# Minibinder design against a Macrococcus head-tail adaptor protein

The target was a head-tail adaptor protein from Macrococcus.

Target sequence: MKLPRIEVFNDGYFEYGTMKTLRSASKKAIGKEFQSEITPVAFKYLSARDSDYQMAETMNSQLDLKIKAYYFAINNITRSGHVIKLNDRYYDIINTDVDTDRRYIYLYLQEVTANDRANIEQV

Starting binder sequence: SRKERVRIKLVGVENAIQFILEFIKELEGEEGAEEELKKYEDILKLAKEAKEYIENEEIKEEEKLKKGEEALEEIQEKLDNQ

Backbone model:
């Protein structure tokens, strides 16, 4: 029996969840809070290939980051309104790819625009 | 910061433990995998010991970081030597 090469990840970790709008008693938006839905997931950075950038363009997206992680750690791949938190930045998942053995997942990420992050208001 | 770098190592070790446990479950279902099962169980023990060390609040952050870096490197090296 030949097992696939097991890879250890230590470039960083990410979380997956939603951004909740914080509101004052007058219901004025005063900021956003990330609410994680999973245990942090270790990852490594990957270099994107030309075909990865082309895929992002066909989806009207910009490929900012490509990472590899264990498939078991994130098996709900994309949900509306959900983002990746990584190094204090937030990313939308443009696409995913799962290897044939369902051991690793590749995540293609676009950083959330400045307007989404700038929705914090003074109280 | 050193605290955030230690957290990176802890998450890396925790994820490796989970992943190795999945491989052990697969091997337990396969005949003739006793040598490989022993290898992965030894690596799992190393990873669990590293996790316990890093989680000990009485250990300084720099010592935790060094342990995490060494453990992840050793785990990868042992996995590569098949």
């Amino acid at each position: 029996m030949k097992l696939p090469r097991i890879e250890v990840f230590n470039d960083g970790y990410f979380e997956y969840g939603t951004m909740k709008t914080l509101r004052s008693a007058s219901k004025k938006a005063i900021g956003k809070e990330f609410q994680s839905e999973i245990t942090p997931v270790a990852f490594k950075y990957l270099s994107a290939r030309d075909s990865d950038y082309q895929m992002a363009e066909t989806m009207n997206s910009q490929l900012d980051l490509k990472i590899k992680a264990y498939y078991f750690a994130i098996n709900n791949i994309t949900r509306s309104g959900h983002v990746i938190k990584l190094n204090d930045r937030y990313y939308d998942i443009i696409n995913t790819d799962v290897d044939t053995d369902r051991r690793y997942i590749y995540l293609y990420l676009q950083e959330v625009t400045a307007n989404d992050r700038a929705n914090i208001e003074q109280v | 910061s050193r605290k955030e770098r230690v957290r990176i190592k802890l998450v890396g070790v925790e994820n490796a433990i989970q992943f190795i446990l999945e491989f052990i479950k697969e091997l337990e279902g396969e005949e003739g995998a006793e040598e490989e099962l022993k290898k992965y169980e030894d690596i799992l023990k190393l990873a669990k010991e590293a996790k316990e060390y890093i989680e000990n609040e009485e250990i300084k952050e720099e010592e935790k970081l060094k342990k995490g870096e060494e453990a992840l490197e050793e785990i990868q090296e042992k996995l590569d030597n098949q």

All structures and binding effects described here were computed, not measured.

## 1. p.Glu61Asp

The binder mutation p.Glu61Asp left predicted binding about the same. Neither acidic side chain made a lasting contact with the target from this position in helix 3. The starting design remained the parent, the best design so far and the basis for the next variant.

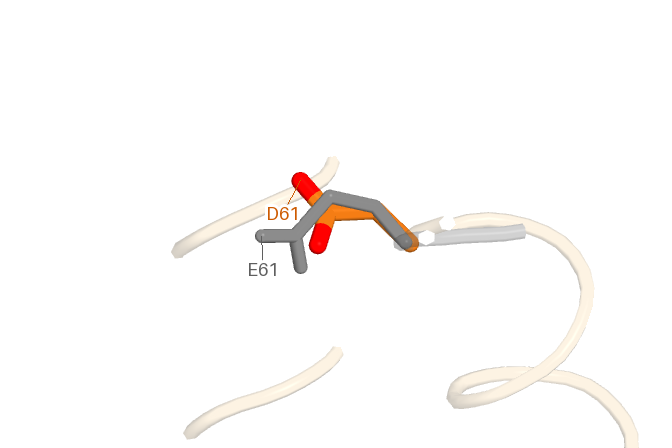
Close-up of p.Glu61Asp with the old side chain gray and the new one orange; target residues, blue in these views, are too distant to appear. Here and below, any dashes link polar atoms that lie close in one sampled model; the description keeps to bonds found in a majority of the models.

## 2. p.Tyr40Met

With p.Tyr40Met in helix 2, the variant ranked level with the parent and was not kept. Tyrosine had rested against target Leu3 and Ile6, whereas methionine reached only Leu3. Binder Lys39 also came to lie against Leu3, perhaps making up for the missing ring.

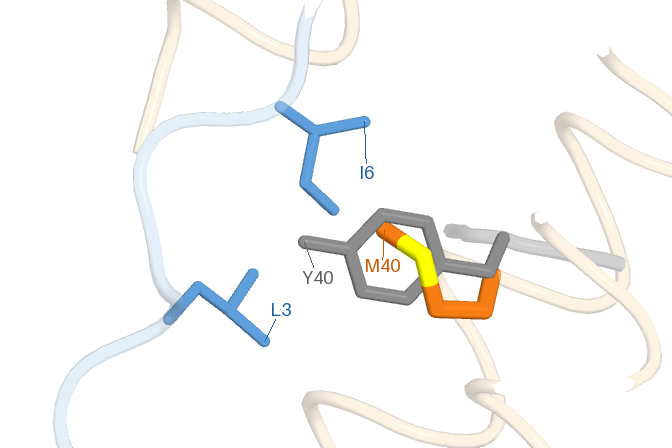
p.Tyr40Met beside target Leu3 and Ile6.

## 3. p.Ala16Ile

The helix 1 mutation p.Ala16Ile was predicted to boost binding. Alanine had only grazed target Tyr70, but isoleucine packed against target Val8. The larger hydrophobic side chain probably filled spare room at the interface, outweighing the loss of contact between binder Tyr40 and target Leu3. This variant became the parent.

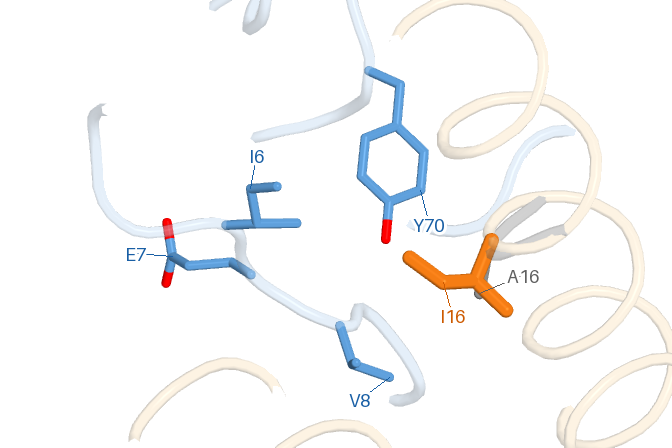
p.Ala16Ile with target Ile6, Glu7, Val8 and Tyr70.

## 4. p.Phe19Met + p.Glu61Asp

The pair p.Phe19Met + p.Glu61Asp was expected to give a much weaker binder. Phe19 in helix 1 had lain against target Ile6, Tyr70, Phe72, Arg103 and Tyr104, of which methionine retained Ile6 and Phe72. Binder Asn15 also stopped packing against target Val41 and Ala42, and binder Lys9 lost its hydrogen bond to target Asn10. Asp61 again touched nothing, which pointed to looser packing around helix 1, although methionine was not tested alone.

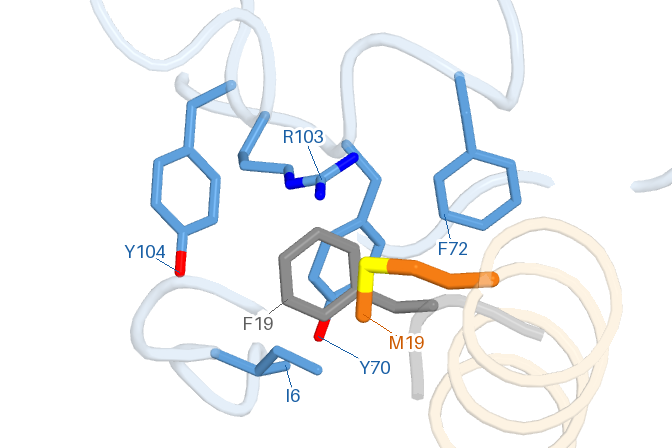
p.Phe19Met among target Ile6, Tyr70, Phe72, Arg103 and Tyr104.

## 5. p.Glu69Gln

Predicted binding was essentially unchanged by p.Glu69Gln in helix 3. Glutamate had no stable target partner, while glutamine formed a hydrogen bond to target Asn10. Such a bond may gain little when it replaces bonds to water, and the mutation was not kept.

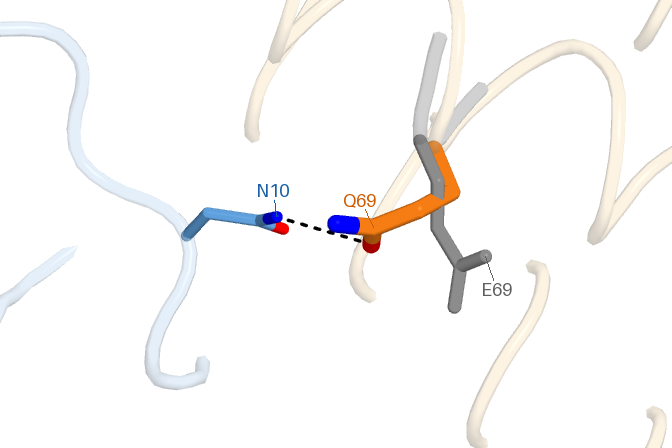
p.Glu69Gln next to target Asn10.

## 6. p.Gly12Ala

The p.Gly12Ala variant ranked about the same as the parent, which stayed in place. Glycine in helix 1 had brushed target Phe9 and Ala42, and alanine added only a glancing contact with target Asn10. Binder Leu72 no longer packed against target Val8. The methyl group seemed to fit without adding useful packing.

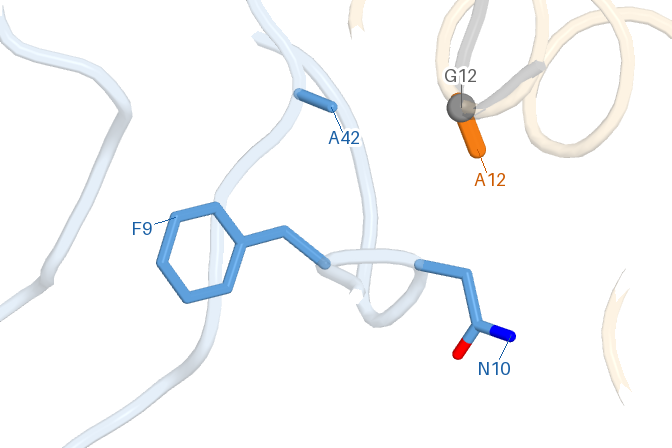
p.Gly12Ala near target Phe9, Asn10 and Ala42.

## 7. p.Ile16Val

Shortening the side chain with p.Ile16Val was predicted to diminish binding. Valine still met target Val8, but hydrogen bonds disappeared elsewhere on helix 1: from binder Arg7 to target Tyr13, binder Lys9 to target Asn10, and binder Asn15 to the target Pro40 backbone. Isoleucine had now outranked both alanine and valine, suggesting that its bulk helped seat the helix.

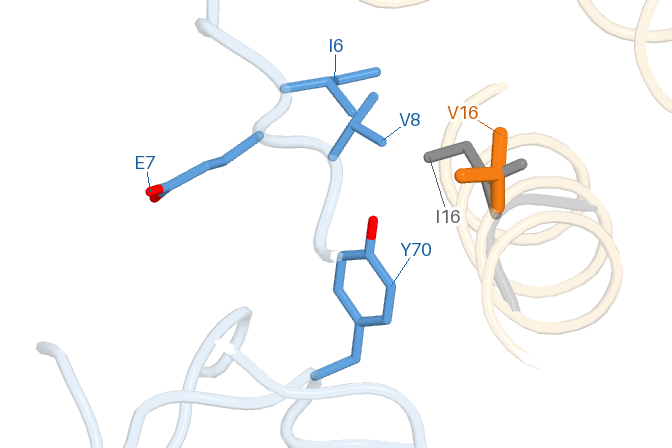
p.Ile16Val with target Ile6, Glu7, Val8 and Tyr70.

## 8. p.Val11Met + p.Asn15Phe

Combining p.Val11Met + p.Asn15Phe made the variant rank far lower, and its placement on the target could not be modelled reliably. In the parent, Val11 nestled among target Tyr13, Pro40, Val41 and Ala42. One helical turn away, Asn15 hydrogen-bonded to the backbone of target Pro40 and Ala42. Larger side chains may have crowded this patch, and phenylalanine could not supply those bonds, but the effects were not separated.

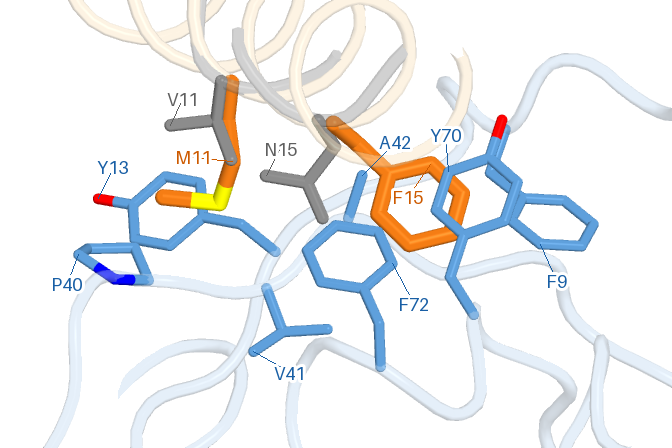
p.Val11Met + p.Asn15Phe laid onto the parent's pose, with target Phe9, Tyr13, Pro40, Val41, Ala42, Tyr70 and Phe72.

## 9. p.Phe19Leu

For p.Phe19Leu, binding was expected to be much like the parent's. Leucine stayed against target Tyr70 and Phe72 but gave up target Ile6, Arg103 and Tyr104, and binder Lys9 lost its bond to target Asn10. Neither an aromatic ring nor its full reach therefore appeared essential here. The parent kept Phe19.

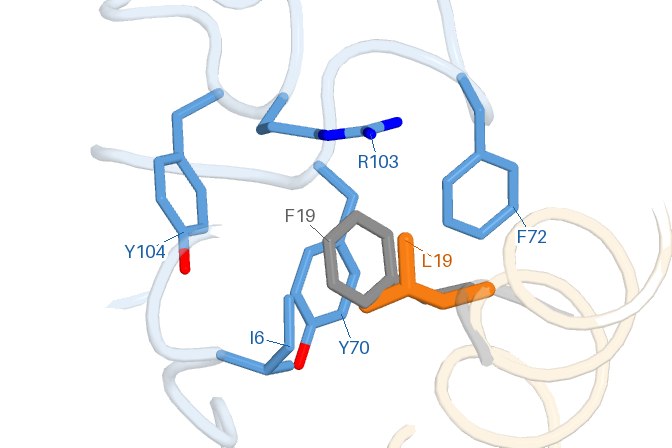
p.Phe19Leu among target Ile6, Tyr70, Phe72, Arg103 and Tyr104.

## 10. p.Glu4Arg + p.Arg7Leu

Together, p.Glu4Arg + p.Arg7Leu were predicted to diminish binding. Both original residues, early in helix 1, had packed against and hydrogen-bonded to target Tyr13. Arg4 preserved these interactions and added a bond to target Asn87, while Leu7 could only pack. Losing the polar group at position 7 was a plausible cause, though the charge reversal at position 4 may also have mattered.

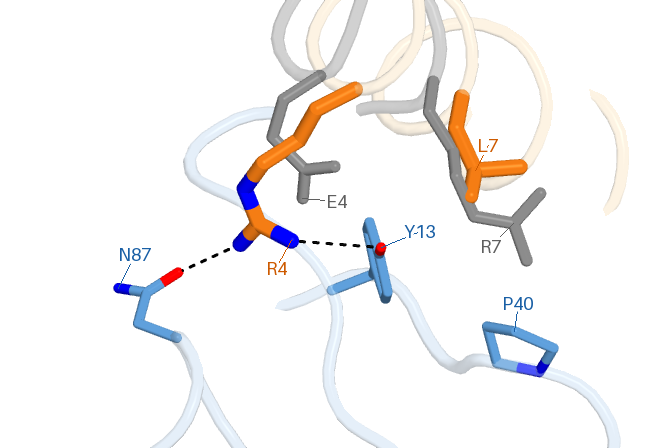
p.Glu4Arg + p.Arg7Leu with target Tyr13, Pro40 and Asn87.

## 11. p.Phe19Ile + p.Glu36Gly

The variant carrying p.Phe19Ile + p.Glu36Gly ranked lower. Isoleucine held on to target Ile6, Tyr70 and Phe72 but not Arg103 or Tyr104, and the bond from binder Lys9 to target Asn10 was lost. In helix 2, Glu36 had packed against target Leu3, which glycine hardly reached. Since leucine at position 19 had tolerated similar losses, the helix-destabilizing glycine or isoleucine's branched shape may have been responsible.

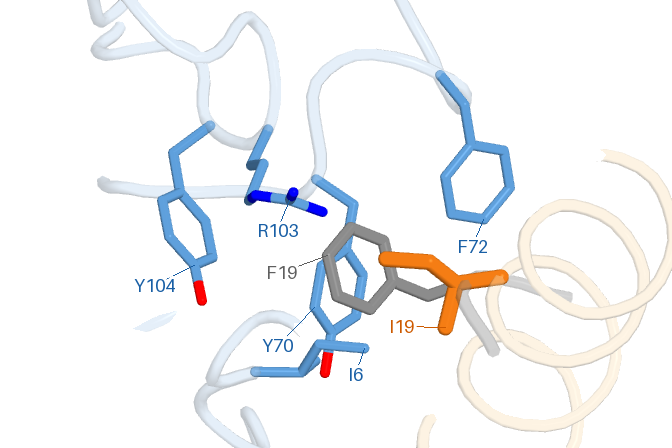
p.Phe19Ile among target Ile6, Tyr70, Phe72, Arg103 and Tyr104.

## 12. p.Asn15Gln + p.Gln18Glu + p.Phe19Gln

A much weaker binder was expected from p.Asn15Gln + p.Gln18Glu + p.Phe19Gln, all in helix 1. Gln15 lost asparagine's hydrogen bonds to the target backbone and packed only against target Ala42. Glu18 still met target Phe72, and Gln19 lay against target Ile6, Tyr70 and Phe72. Beyond the missing bonds, placing a charge and an amide against this hydrophobic surface was probably costly.

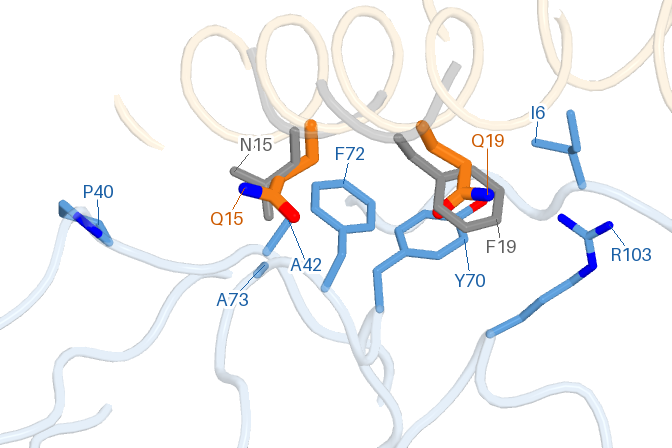
p.Asn15Gln and p.Phe19Gln with target Ile6, Pro40, Ala42, Tyr70, Phe72, Ala73 and Arg103.

## 13. p.Asn15Met

On its own, p.Asn15Met was predicted to diminish binding. Methionine packed against target Ala42 and Tyr70 but left Val41, and it could not reproduce the hydrogen bonds to the backbone of target Pro40 and Ala42. Binder Tyr40 regained target Leu3, while binder Lys9 lost target Asn10. This single mutation suggested that hydrophobic packing could not replace the short amide at position 15.

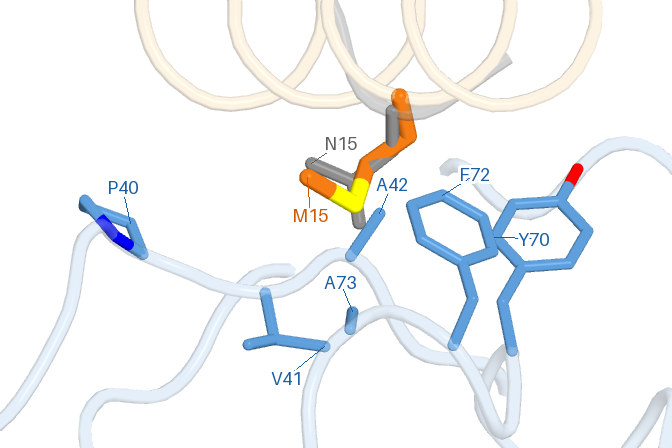
p.Asn15Met with target Pro40, Val41, Ala42, Tyr70, Phe72 and Ala73.

## 14. p.Gln18Pro + p.Gln82Arg

With p.Gln18Pro + p.Gln82Arg, the design ranked far lower. Proline still touched target Phe72, but it lacks a backbone NH and probably strained helix 1; binder Arg7 also lost its bond to target Tyr13. At the binder's C terminus, Gln82 had only skimmed target Pro4 and Ile6, and arginine found no steady partner. Proline was thus the likelier cause, though it was not isolated.

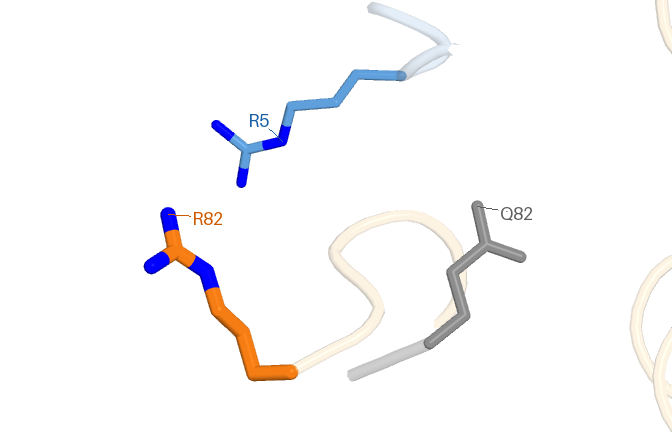
p.Gln82Arg near target Arg5, with the old binder laid onto the new pose.

## 15. p.Phe19Met + p.Glu57Pro + p.Lys60Ser

The set p.Phe19Met + p.Glu57Pro + p.Lys60Ser was expected to yield a stronger binder, and it became the parent. This time Met19 retained target Tyr70, Phe72, Arg103 and Tyr104, giving up only Ile6. Positions 57 and 60, in the loop between helices 2 and 3, had no persistent target contact before or after, although proline may have stiffened that loop. Methionine had also appeared in the much lower-ranked variant 4, so the gain could not be assigned to it.

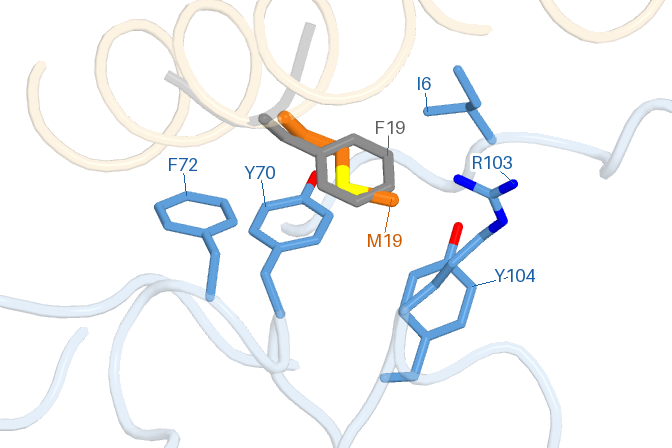
p.Phe19Met among target Ile6, Tyr70, Phe72, Arg103 and Tyr104.

## 16. p.Glu30Val + p.Leu72Ile

Predicted binding was diminished by p.Glu30Val + p.Leu72Ile. Val30, in the loop after helix 1, packed against target Met1, which glutamate had only grazed. In helix 3, Ile72 kept target Asn10 but lost leucine's contact with Val8. Binder Asn15 and Gln76 lost backbone hydrogen bonds to target Pro40 and Ile6, respectively. These losses apparently outweighed both the Met1 contact and a new bond from binder Tyr40 to the target Pro4 backbone.

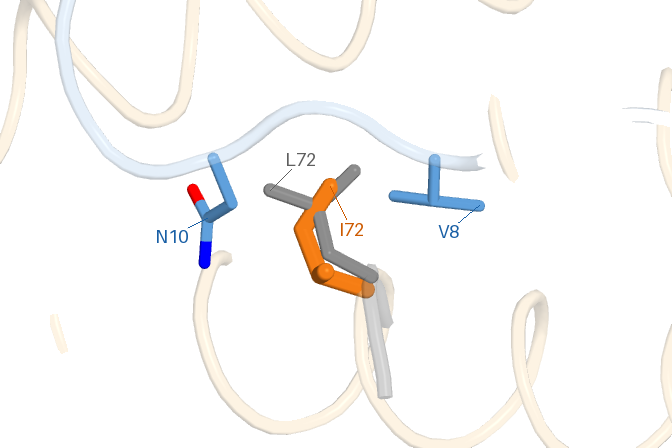
p.Leu72Ile beside target Val8 and Asn10.

## 17. p.Asn15Gln + p.Met19Phe

The variant with p.Asn15Gln + p.Met19Phe ranked far below the parent. Gln15 packed against target Val41, Ala42 and Tyr70 but again made no backbone hydrogen bonds. Phe19 recovered target Ile6, while binder Val11 lost target Val41 and binder Gln76 lost its bond to the Ile6 backbone. As phenylalanine had served in earlier parents, the likelier explanation was that glutamine's extra methylene misplaced the amide.

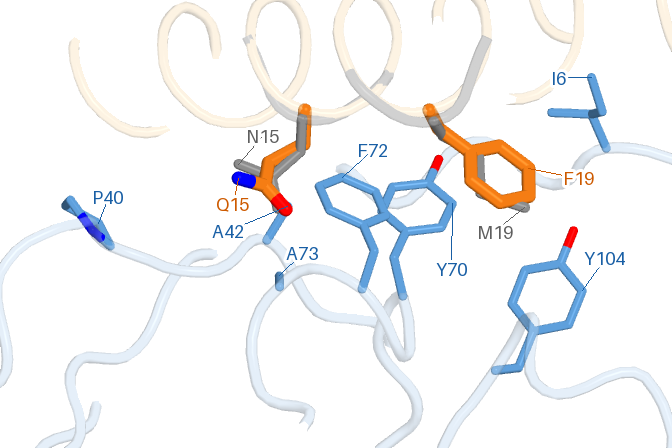
p.Asn15Gln + p.Met19Phe with target Ile6, Pro40, Ala42, Tyr70, Phe72, Ala73 and Tyr104.

## 18. p.Ile8Met + p.Tyr40Gln + p.Gln76Tyr

Introducing p.Ile8Met + p.Tyr40Gln + p.Gln76Tyr, one in each helix, was predicted to diminish binding sharply. Met8 kept target Tyr13 but lost Gly12, and Gln40 scarcely reached target Ile6. Tyr76 packed against target Val8 and Asn10, without glutamine's hydrogen bonds to the backbone of Ile6 and Val8. The binder shifted, drawing its Glu4 and Arg7 away from target Tyr13. New packing against target Pro4, Arg5 and Thr39 apparently did not compensate, and no single mutation could be blamed.

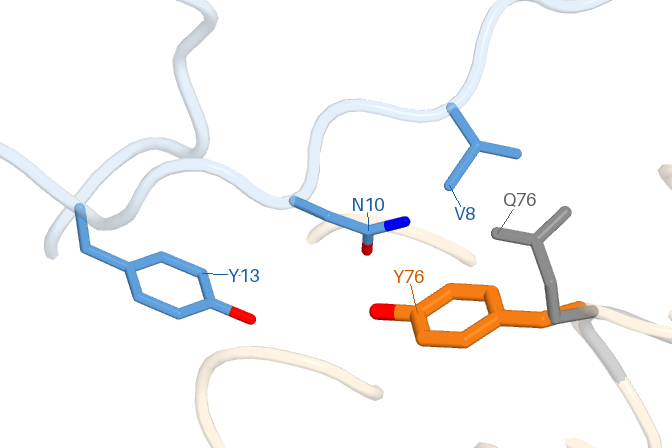
p.Gln76Tyr with target Val8, Asn10 and Tyr13, the old binder laid onto the new pose.

## 19. p.Gly29Lys + p.Tyr53Phe

The pair p.Gly29Lys + p.Tyr53Phe ranked higher and was carried forward. Neither position 29 in helix 1 nor position 53 in helix 2 engaged the target before or after. Binder Glu4 actually lost target Tyr13, and binder Asn15 lost target Val41, so the contacts did not explain the gain. Lysine favors a helix more than glycine does, and phenylalanine is more hydrophobic than tyrosine, so either may have steadied the binder's fold.

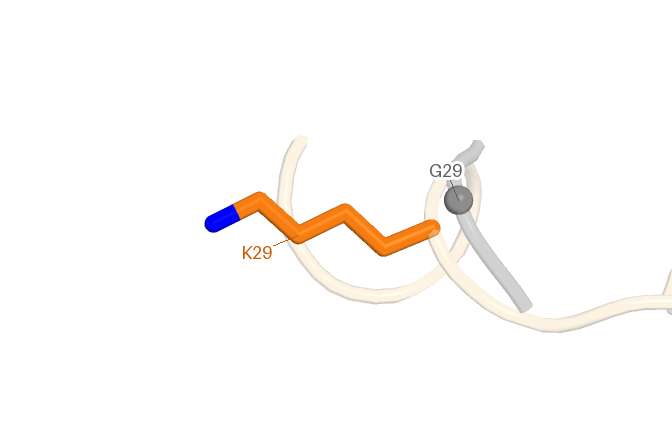
p.Gly29Lys with the old binder laid onto the new pose and no target residue near enough to be drawn.

## The final design and what the target wants

Variant 19 was the best design overall, ranking far above the start with a confidently predicted interface. It carried p.Ala16Ile + p.Phe19Met + p.Gly29Lys + p.Tyr53Phe + p.Glu57Pro + p.Lys60Ser.

Final binder sequence: SRKERVRIKLVGVENIIQMILEFIKELEKEEGAEEELKKYEDILKLAKEAKEFIENPEISEEEKLKKGEEALEEIQEKLDNQ

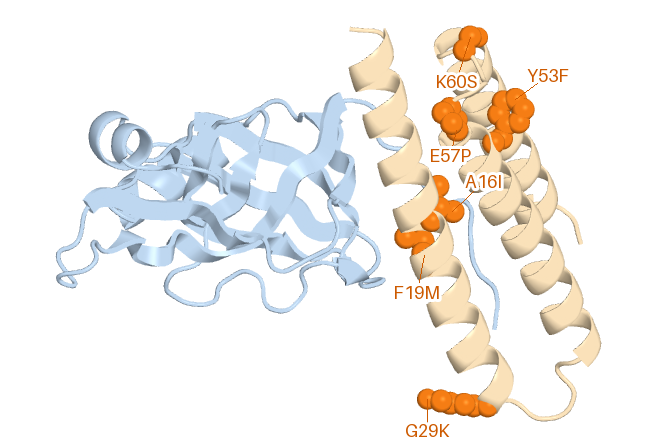
The final complex, with the target pale blue, the binder pale orange and side chains that differ from the start as orange spheres.

The predictions favored an interface led by binder helix 1. Position 15 was best served by asparagine, bonding to the backbone of target Pro40 and Ala42; every variant that replaced it ranked lower. Position 16 preferred isoleucine to smaller side chains, packing against target Val8 at first and Ile6 in the final model. Position 19 suited a hydrophobic residue against target Tyr70 and Phe72, with phenylalanine, leucine and, depending on context, methionine all accommodated.

Binder Arg7, Ile8 and Val11 covered target Tyr13. In the final model, binder Phe23 and Tyr40 held the target's N-terminal loop around Leu3. From helix 3, Leu72 and Leu79 packed against target Val8 and Ile6, respectively, Gln76 bonded to the Ile6 backbone, and Asp80 formed a salt bridge with target Arg5.

The predictions argued against losing the backbone hydrogen bonds from binder positions 15 and 76. On evidence from combined mutations, they also disfavored extra bulk at position 11, a polar residue at 19, and proline or glycine introduced within a helix. They favored preserving the short amide at position 15, filling the hydrophobic space beside it, and exploring fold-stabilizing changes away from the interface.